Scientist: The surface our binder covers on prefoldin subunit 5 from Platyhelminthes is mostly helical, with nonpolar side chains flanked by charged ones and a short loop nearby. The binder is an 84-residue minibinder.

Target sequence: MTSDTVNISDLSIPQLQELTRQYEQKIQLITASVQQLKALQGQFASSKSCLKEFTPESQNGDILVPLTSTLCVPGKLTDTAHVIVDVGTGYYSEMTIEQAEEHFNRRIEYIDKHIQEIAPVLEEKSQIHRSVSAVLEAKVQEFMRSRAAASS

Starting binder: SAEEFVEAVEEAIETGLSVENIEKVAEKGEELLEELREGKHGDGRELLENAKEKAREALRNADDDKKDLAAILYVKVVQIQMDN

In silico complex, binder last:
Amino acid sequence: MTSDTVNISDLSIPQLQELTRQYEQKIQLITASVQQLKALQGQFASSKSCLKEFTPESQNGDILVPLTSTLCVPGKLTDTAHVIVDVGTGYYSEMTIEQAEEHFNRRIEYIDKHIQEIAPVLEEKSQIHRSVSAVLEAKVQEFMRSRAAASS
Amino acid sequence: SAEEFVEAVEEAIETGLSVENIEKVAEKGEELLEELREGKHGDGRELLENAKEKAREALRNADDDKKDLAAILYVKVVQIQMDN
């Protein structure tokens, strides 16, 4: 499957074990990187979901305002038509609920686009890993048959 | 700073992708994010977008043996851009 040097069927068991380990590491690194982007995407999706709580019916509703993780004060939700969104680089923007939804959707789609740029790389490495692993397993089975025949 | 982050990205691309160069990019990215939370620097959005496009081109052009590192670089640059 590689373009340039050696048919993987010609490699020894130790060589195949090392190649399997190398591709496992490559896949783990790419996957961890993608998971970082997915976590960020999840934060935007969570913020978008929270916007559903902001309706005319929730206006003047009682809320708890956390001052620390163990201390809250009572508050009231006096403006359910606008939110203040962290738009990056230290800037905050006041938005209507609809504007905020569009903002979070754009962020989610932007991240999804970048994950899609990486997906072919991950699939390619996964295909190579599966191919190398299959050859390794076949060689181990043949080695074991050969040892069993010799002992008998 | 944004300039130092972009220089680290450019160096990683130009001198050959390596774990060490990507770690330096991550380090400069964290320094940039800390400086921005403290209000020390102005707008770096254009520099970050340029760095992101360079990392994307590096991913598309990387040899097969370097595509994993190019992908990691690209993710890190996007992450810094979105957290910034």
């Amino acid at each position: 499957m590689t373009s340039d040097t050696v048919n993987i069927s010609d490699l020894s068991i130790p060589q195949l074990q090392e190649l399997t380990r190398q591709y496992e590491q490559k896949i783990q690194l790419i996957t961890a990187s993608v998971q970082q982007l997915k976590a960020l995407q999840g934060q935007f999706a969570s913020s978008k979901s929270c916007l559903k709580e902001f309706t005319p019916e929730s206006q003047n509703g009682d809320i708890l305002v956390p001052l620390t993780s163990t201390l809250c004060v009572p508050g009231k939700l006096t403006d359910t038509a606008h939110v203040i969104v962290d738009v990056g680089t230290g800037y905050y923007s006041e938005m209507t609920i609809e504007q905020a939804e569009e903002h979070f959707n754009r962020r989610i789609e932007y991240i999804d686009k970048h994950i899609q740029e990486i997906a072919p790389v991950l699939e390619e490495k996964s295909q190579i890993h599966r191919s190398v692993s299959a050859v390794l397993e076949a060689k181990v089975q043949e080695f074991m048959r050969s040892r069993a025949a010799a002992s008998s | 700073s944004a300039e130092e982050f972009v220089e680290a990205v450019e160096e990683a691309i130009e001198t050959g992708l390596s774990v060490e160069n990507i770690e330096k990019v991550a380090e400069k990215g964290e320094e940039l994010l800390e400086e921005l939370r403290e209000g020390k620097h102005g707008d770096g959005r254009e520099l970050l977008e340029n760095a992101k496009e360079k990392a994307r081109e590096a991913l598309r052009n990387a040899d097969d043996d370097k595509k994993d590192l190019a992908a990691i670089l690209y993710v890190k640059v996007v992450q810094i851009q979105m957290d910034n």

Colleague: Every structure and outcome here is computed, and none comes from a measurement. Binder helix 4 lies along the target's L29, L37, H114 and I118, with helix 3 alongside. Each design is compared with the reference, the best design so far, and its changes carry forward only if it becomes the new reference.

Scientist: What does M82F do in helix 4?

Colleague: It ranks lower. The methionine nestles among the target's L40, F44, R107, Y110 and I111. The variant cannot be placed reliably, but a rigid ring may fit this pocket less well than a flexible chain.

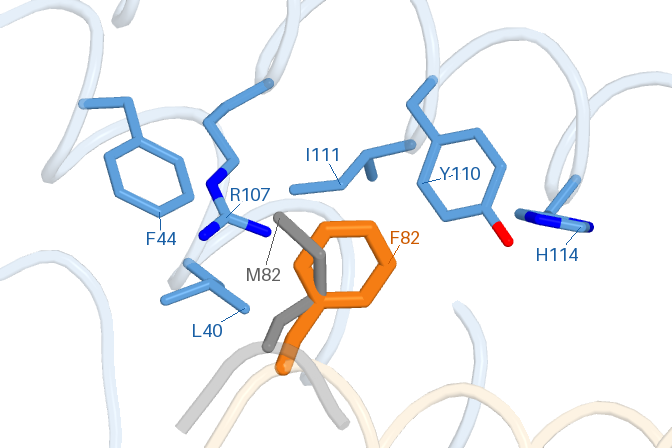
M82F, with the old side chain gray, the new one orange, and target residues including F44, Y110 and I111 blue. Only one of the repeated predictions is pictured each time, with dashes for its possible hydrogen bonds; the text follows the consensus of the predictions, so the two can differ.

Scientist: And R45G+Q79D?

Colleague: That pair comes out behind in the prediction. In helix 3, R45 rests against the target's T89, while Q79 in helix 4 grazes target Q36 and L37. The new contacts are uncertain. Glycine could loosen its helix, or aspartate could bring charge too near a nonpolar patch.

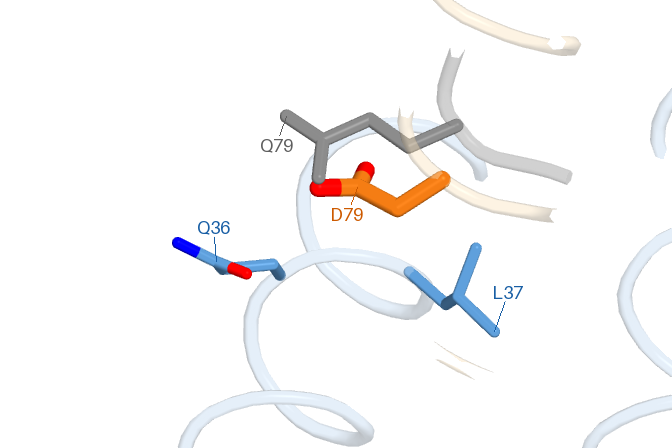
Q79D beside target Q36 and L37.

Scientist: What about Y74N, in helix 4?

Colleague: It ranks far lower. Tyrosine covers the target's H114, E117 and I118 and hydrogen-bonds to that histidine. No dependable arrangement emerges for asparagine, which is probably too small and polar to cover the same surface.

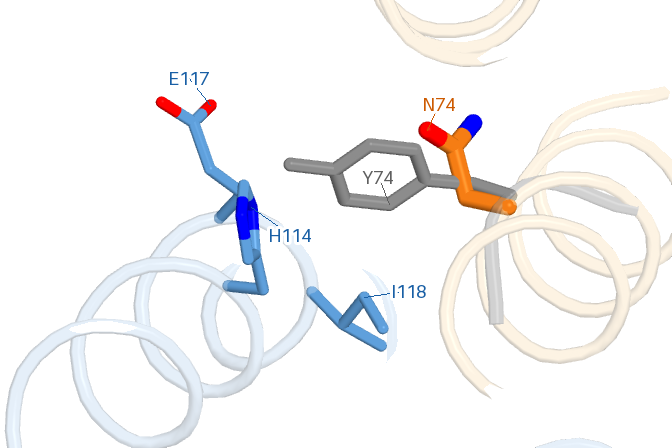
Y74N laid onto the earlier design's pose, with target H114, E117 and I118.

Scientist: How does K52M+R56E fare in helix 3?

Colleague: The modelled interaction gets weaker. K52 leans on the target's H114, and R56 just reaches target E117. The variant's position is unclear. A glutamate facing E117 might be repelled, though the two changes cannot be separated.

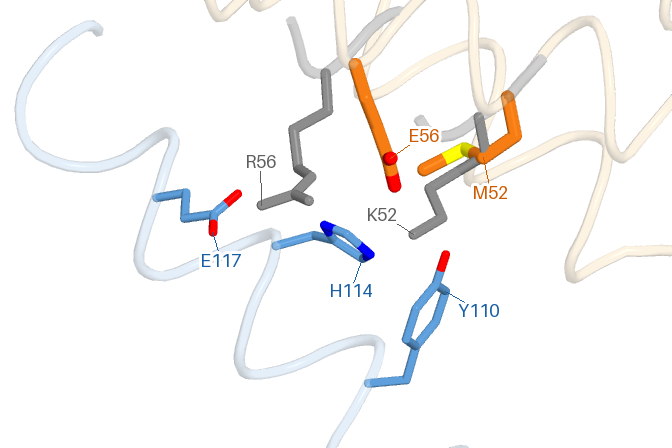
K52M+R56E near target Y110, H114 and E117.

Scientist: What happens with K67L, early in helix 4?

Colleague: It ranks lower. The lysine lies against the target's V121, and the leucine variant has no trustworthy placement. Lysine's long stem and charged tip may suit a spot where nonpolar surface meets charged residues.

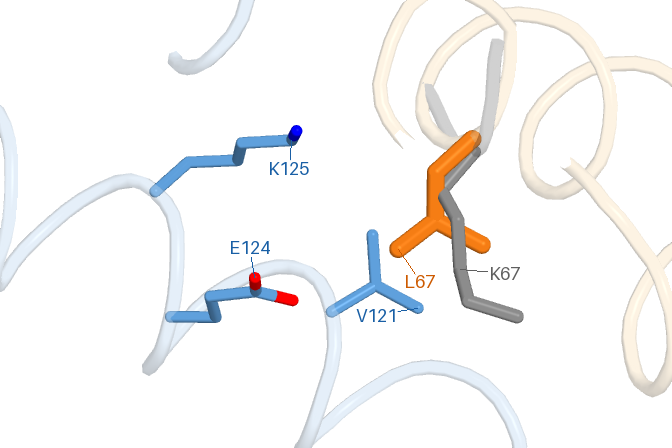
K67L laid onto the earlier design's pose, with target V121, E124 and K125.

Scientist: And V75T+M82I, both in helix 4?

Colleague: This design comes out behind in the prediction. V75 meets the target's S33, L37 and I118, and M82 fills the pocket by target F44. Without a reliable new structure, I can only infer that threonine adds unwelcome polarity or that branched isoleucine lacks methionine's reach.

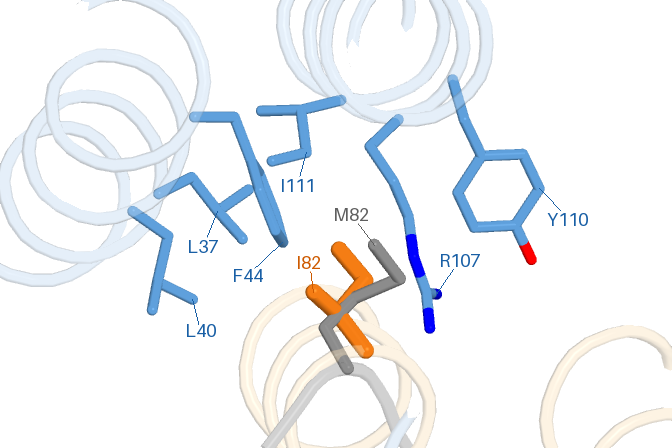
M82I among target L37, L40, F44, R107, Y110 and I111.

Scientist: What does V78I do in the same helix?

Colleague: It ranks higher and becomes the reference. Both side chains touch the target's L37 and H114, so the extra carbon plausibly fills the same space more snugly. Binder R56 also gains a salt bridge to target E117.

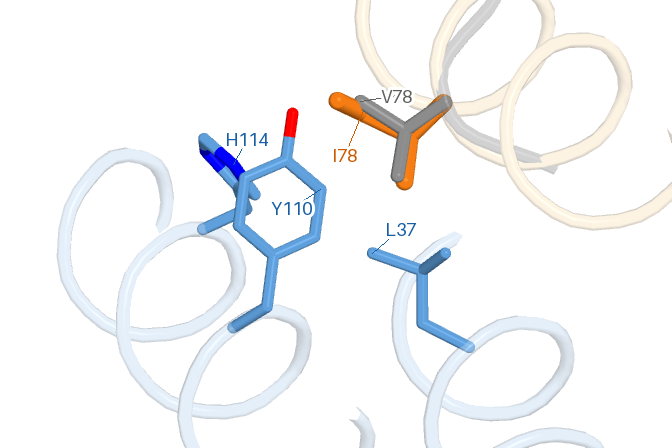
V78I with target L37, Y110 and H114.

Scientist: And D83Q, at the end of helix 4?

Colleague: The modelled interaction gets stronger, so Q83 is kept. Aspartate only skims the target's L40, whereas glutamine settles against it, perhaps because a longer, neutral chain is a better neighbour for leucine. Binder L36 also picks up contact with target T89.

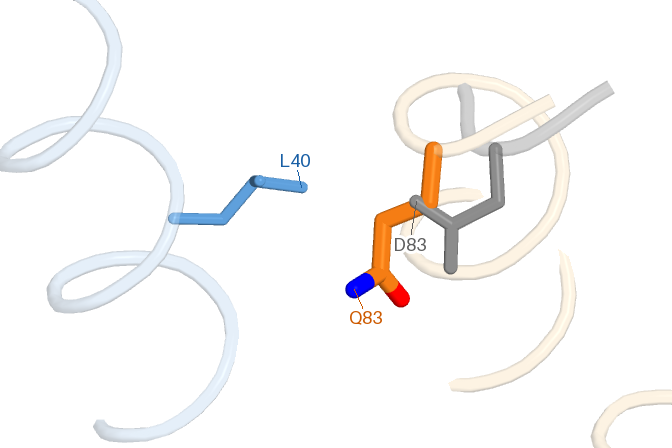
D83Q beside target L40.

Scientist: How about R56L+D65I?

Colleague: It ranks far lower. Leucine at 56 contacts the target's E117 but cannot pair with its charge. In the loop before helix 4, D65 has a backbone hydrogen bond to target K26, while isoleucine holds no lasting contact. Either loss may matter, despite new contacts from binder L59 and D68 to target E117 and K125, respectively.

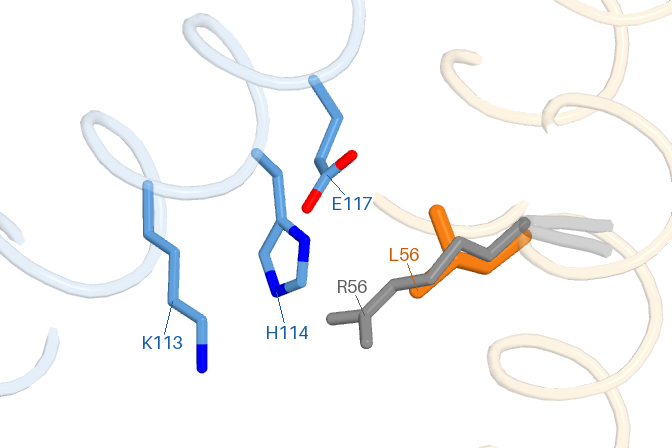
R56L near target K113, H114 and E117.

Scientist: What does I78T do?

Colleague: It comes out far behind in the prediction. Isoleucine sits against the target's L37 and H114, and the threonine variant finds no convincing fit. Since threonine is about the size of the earlier valine, its hydroxyl may be a liability on top of the lost bulk.

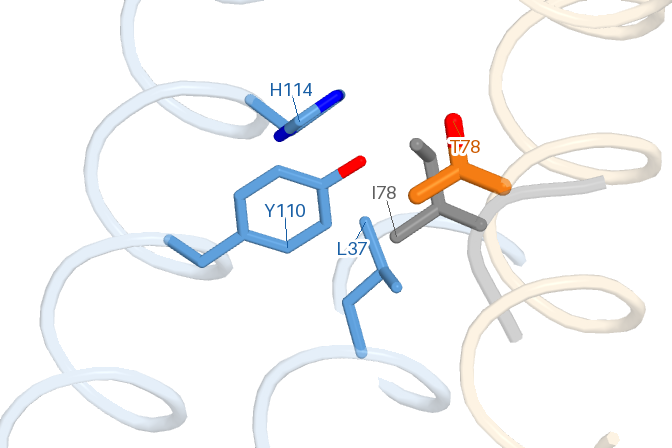
I78T with target L37, Y110 and H114.

Scientist: And I72A+N84Q?

Colleague: It ranks higher, and both changes carry forward. In helix 4, alanine keeps isoleucine's contact with the target's L29. At the binder's tip, N84 only brushes target G88 and T89 in the reference, whereas Q84 lies against T89 with a hydrogen bond between backbones. Binder D68 and L69 also reach target L29, and binder D64 forms a salt bridge with target K125. Either change might let the helix seat better.

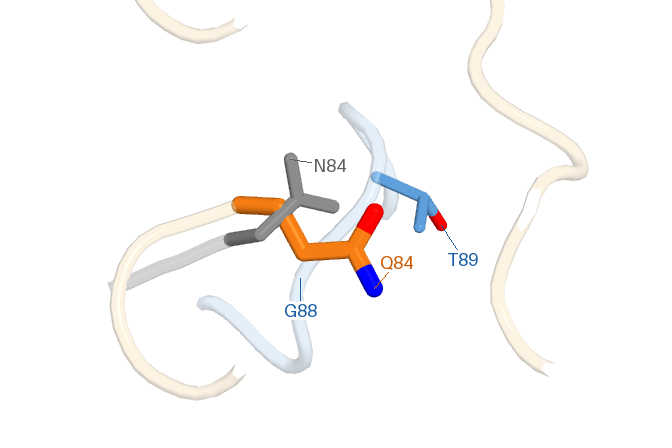
N84Q beside target G88 and T89.

Scientist: What about D68W+V75M, in helix 4?

Colleague: This design comes out ahead in the prediction and is the new reference. Tryptophan gives up aspartate's salt bridge to the target's K26 but spreads across target K26, L29 and K125. Methionine trades valine's contacts with target S33 and L37 for V34, H114, I115 and I118, apparently reaching further between the target's helices. Binder A71 gains nonpolar contacts while K52 and D64 lose contacts. Neither change can take the credit alone.

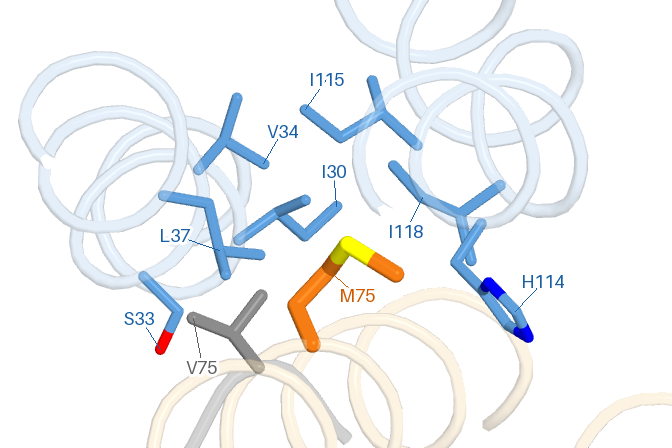
V75M among target residues including V34, H114, I115 and I118.

Scientist: How does I22L+K67A fare?

Colleague: The modelled interaction gets much weaker. Position 22 in helix 2 draws back from the target's L29, and alanine at 67 scarcely reaches target V121, which lysine covers. Binder M75 shifts, and Q79 loses its hydrogen bond to target S33. These flanking contacts may help hold helix 4 in place.

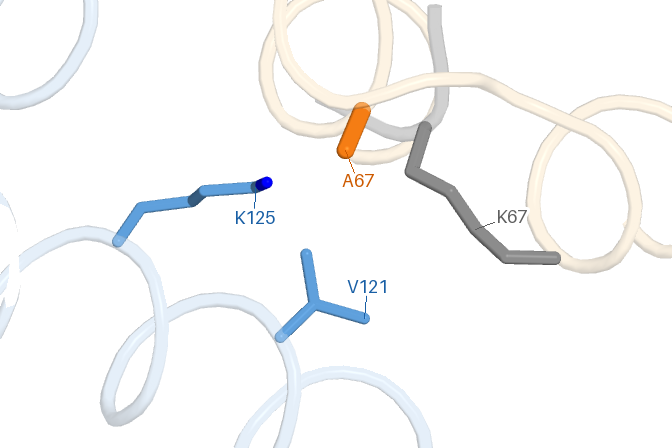
K67A near target V121 and K125.

Scientist: And W68E+I78V?

Colleague: It ranks about the same, so the reference stays. Glutamate keeps the target's K26 and K125 but loses L29, and valine still meets target L37 and H114. Binder K52 and D64 gain hydrogen bonds as K67 and A71 leave target V121. An acid near two lysines might offset the smaller side chain at 78, but the pair cannot establish that.

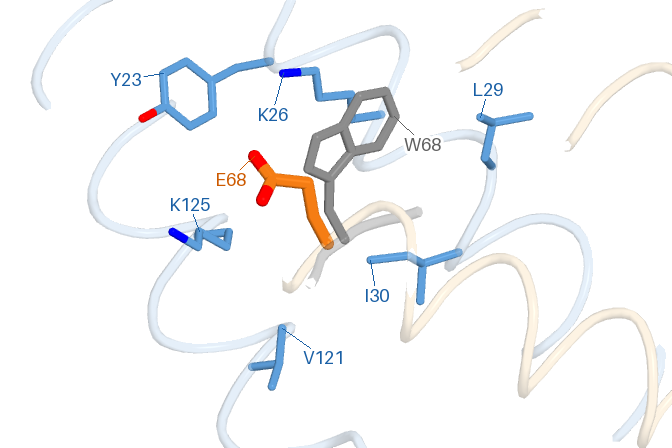
W68E with target residues including K26, L29 and K125.

Scientist: What does R45A do?

Colleague: It comes out level in the prediction and is not kept. Arginine hydrogen-bonds to the target's T89 and the backbone of V87, while alanine makes no persistent contact. Those bonds seem to add little, perhaps because water can replace them.

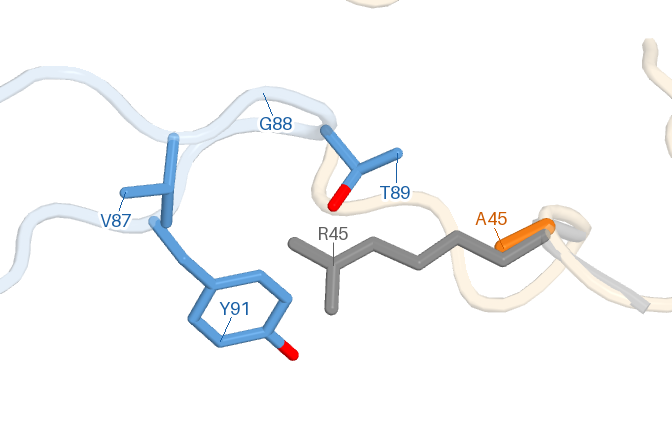
R45A beside target V87, G88, T89 and Y91.

Scientist: How about I22M+D64P?

Colleague: The modelled interaction is essentially unchanged, and the reference stands. Methionine preserves isoleucine's contact with the target's L29. Proline in the binder's loop gives up only a glancing touch on target K125, so there is probably little to lose.

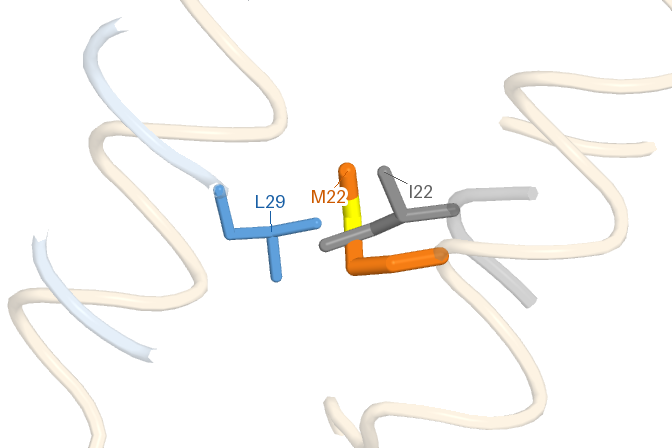
I22M beside target L29.

Scientist: And R45Y+M75R?

Colleague: It ranks far lower. Tyrosine loses the hydrogen bonds to the target's V87 and T89. Arginine at 75 leaves target V34, H114 and I115 and instead hydrogen-bonds to target S33 and Q36, while binder A71 and A72 lose target I30. Since R45A is tolerated, I suspect the charge at 75, though tyrosine's bulk could contribute.

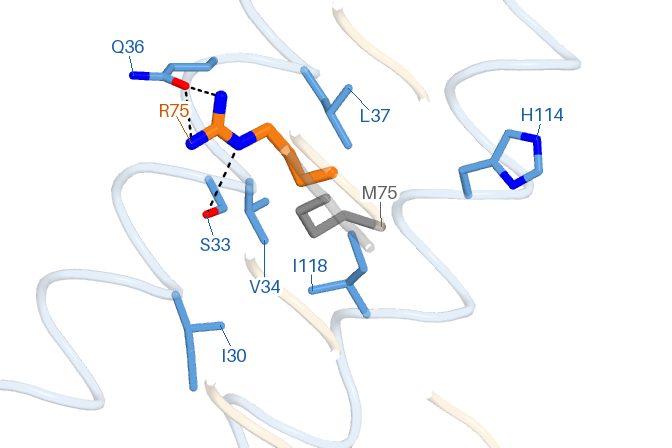
M75R among target residues including S33, V34, Q36 and I118.

Scientist: What happens with K52V+Y74L?

Colleague: It ranks about level, leaving the reference in place. Valine loses lysine's hydrogen bond to the target's Y110. Leucine only skirts target E117 and I118, which tyrosine covers along with H114. Neighbours may compensate, as binder R56 settles against target H114 and E117, and binder I78 against target Y110.

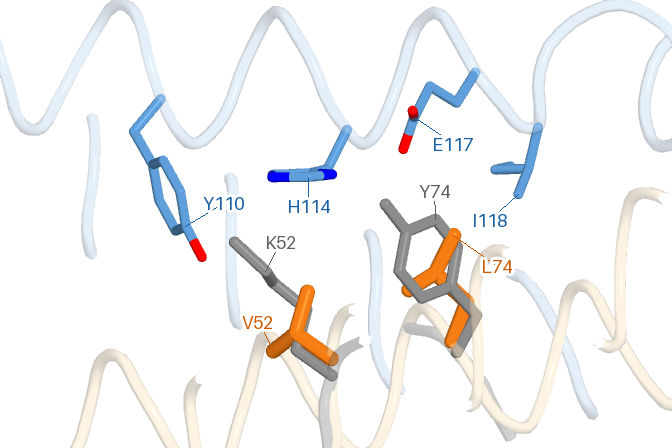
K52V+Y74L with target Y110, H114, E117 and I118.

Scientist: And M75H?

Colleague: It comes out far behind in the prediction. Methionine reaches the target's V34, H114, I115 and I118, whereas the histidine variant cannot be positioned with confidence. A stiff, polar ring probably suits this largely nonpolar recess poorly.

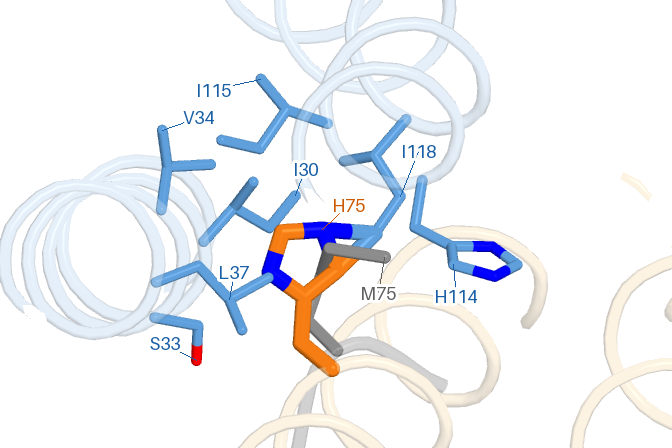
M75H among target residues including V34, H114, I115 and I118.

Scientist: Which design is best overall?

Colleague: The one carrying D68W+I72A+V75M+I78 in place of V78+D83Q+N84Q, which ranks far higher than the start and has a confidently predicted interface.

Its sequence: SAEEFVEAVEEAIETGLSVENIEKVAEKGEELLEELREGKHGDGRELLENAKEKAREALRNADDDKKWLAAALYMKVIQIQMQQ

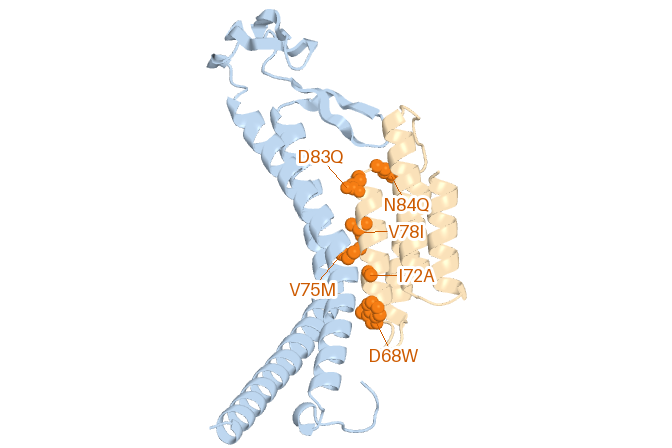
The final complex, with the target pale blue, the binder pale orange and side chains that differ from the start as orange spheres.

Scientist: So what does this target want from a binder?

Colleague: The predictions favor a nonpolar face on helix 4. That means flexible methionine at 75 reaching the target's V34 and I115, isoleucine at 78 against target L37, and methionine at 82 by target F44 and I111. Binder position 74 seems to need a sizeable, mostly nonpolar side chain, while alanine fits at 71 and 72. Neutral glutamine is favored over aspartate at 83, and the backbone of Q84 pairs with the target's T89.

Around that face, they favor keeping binder K67 by target V121 and, less certainly, binder R56 opposite target E117. Position 68 accepts tryptophan or glutamate in the combinations seen, and the hydrogen bonds of R45 appear dispensable. They argue against polar or charged side chains at 75, threonine at 78, asparagine at 74 and phenylalanine at 82.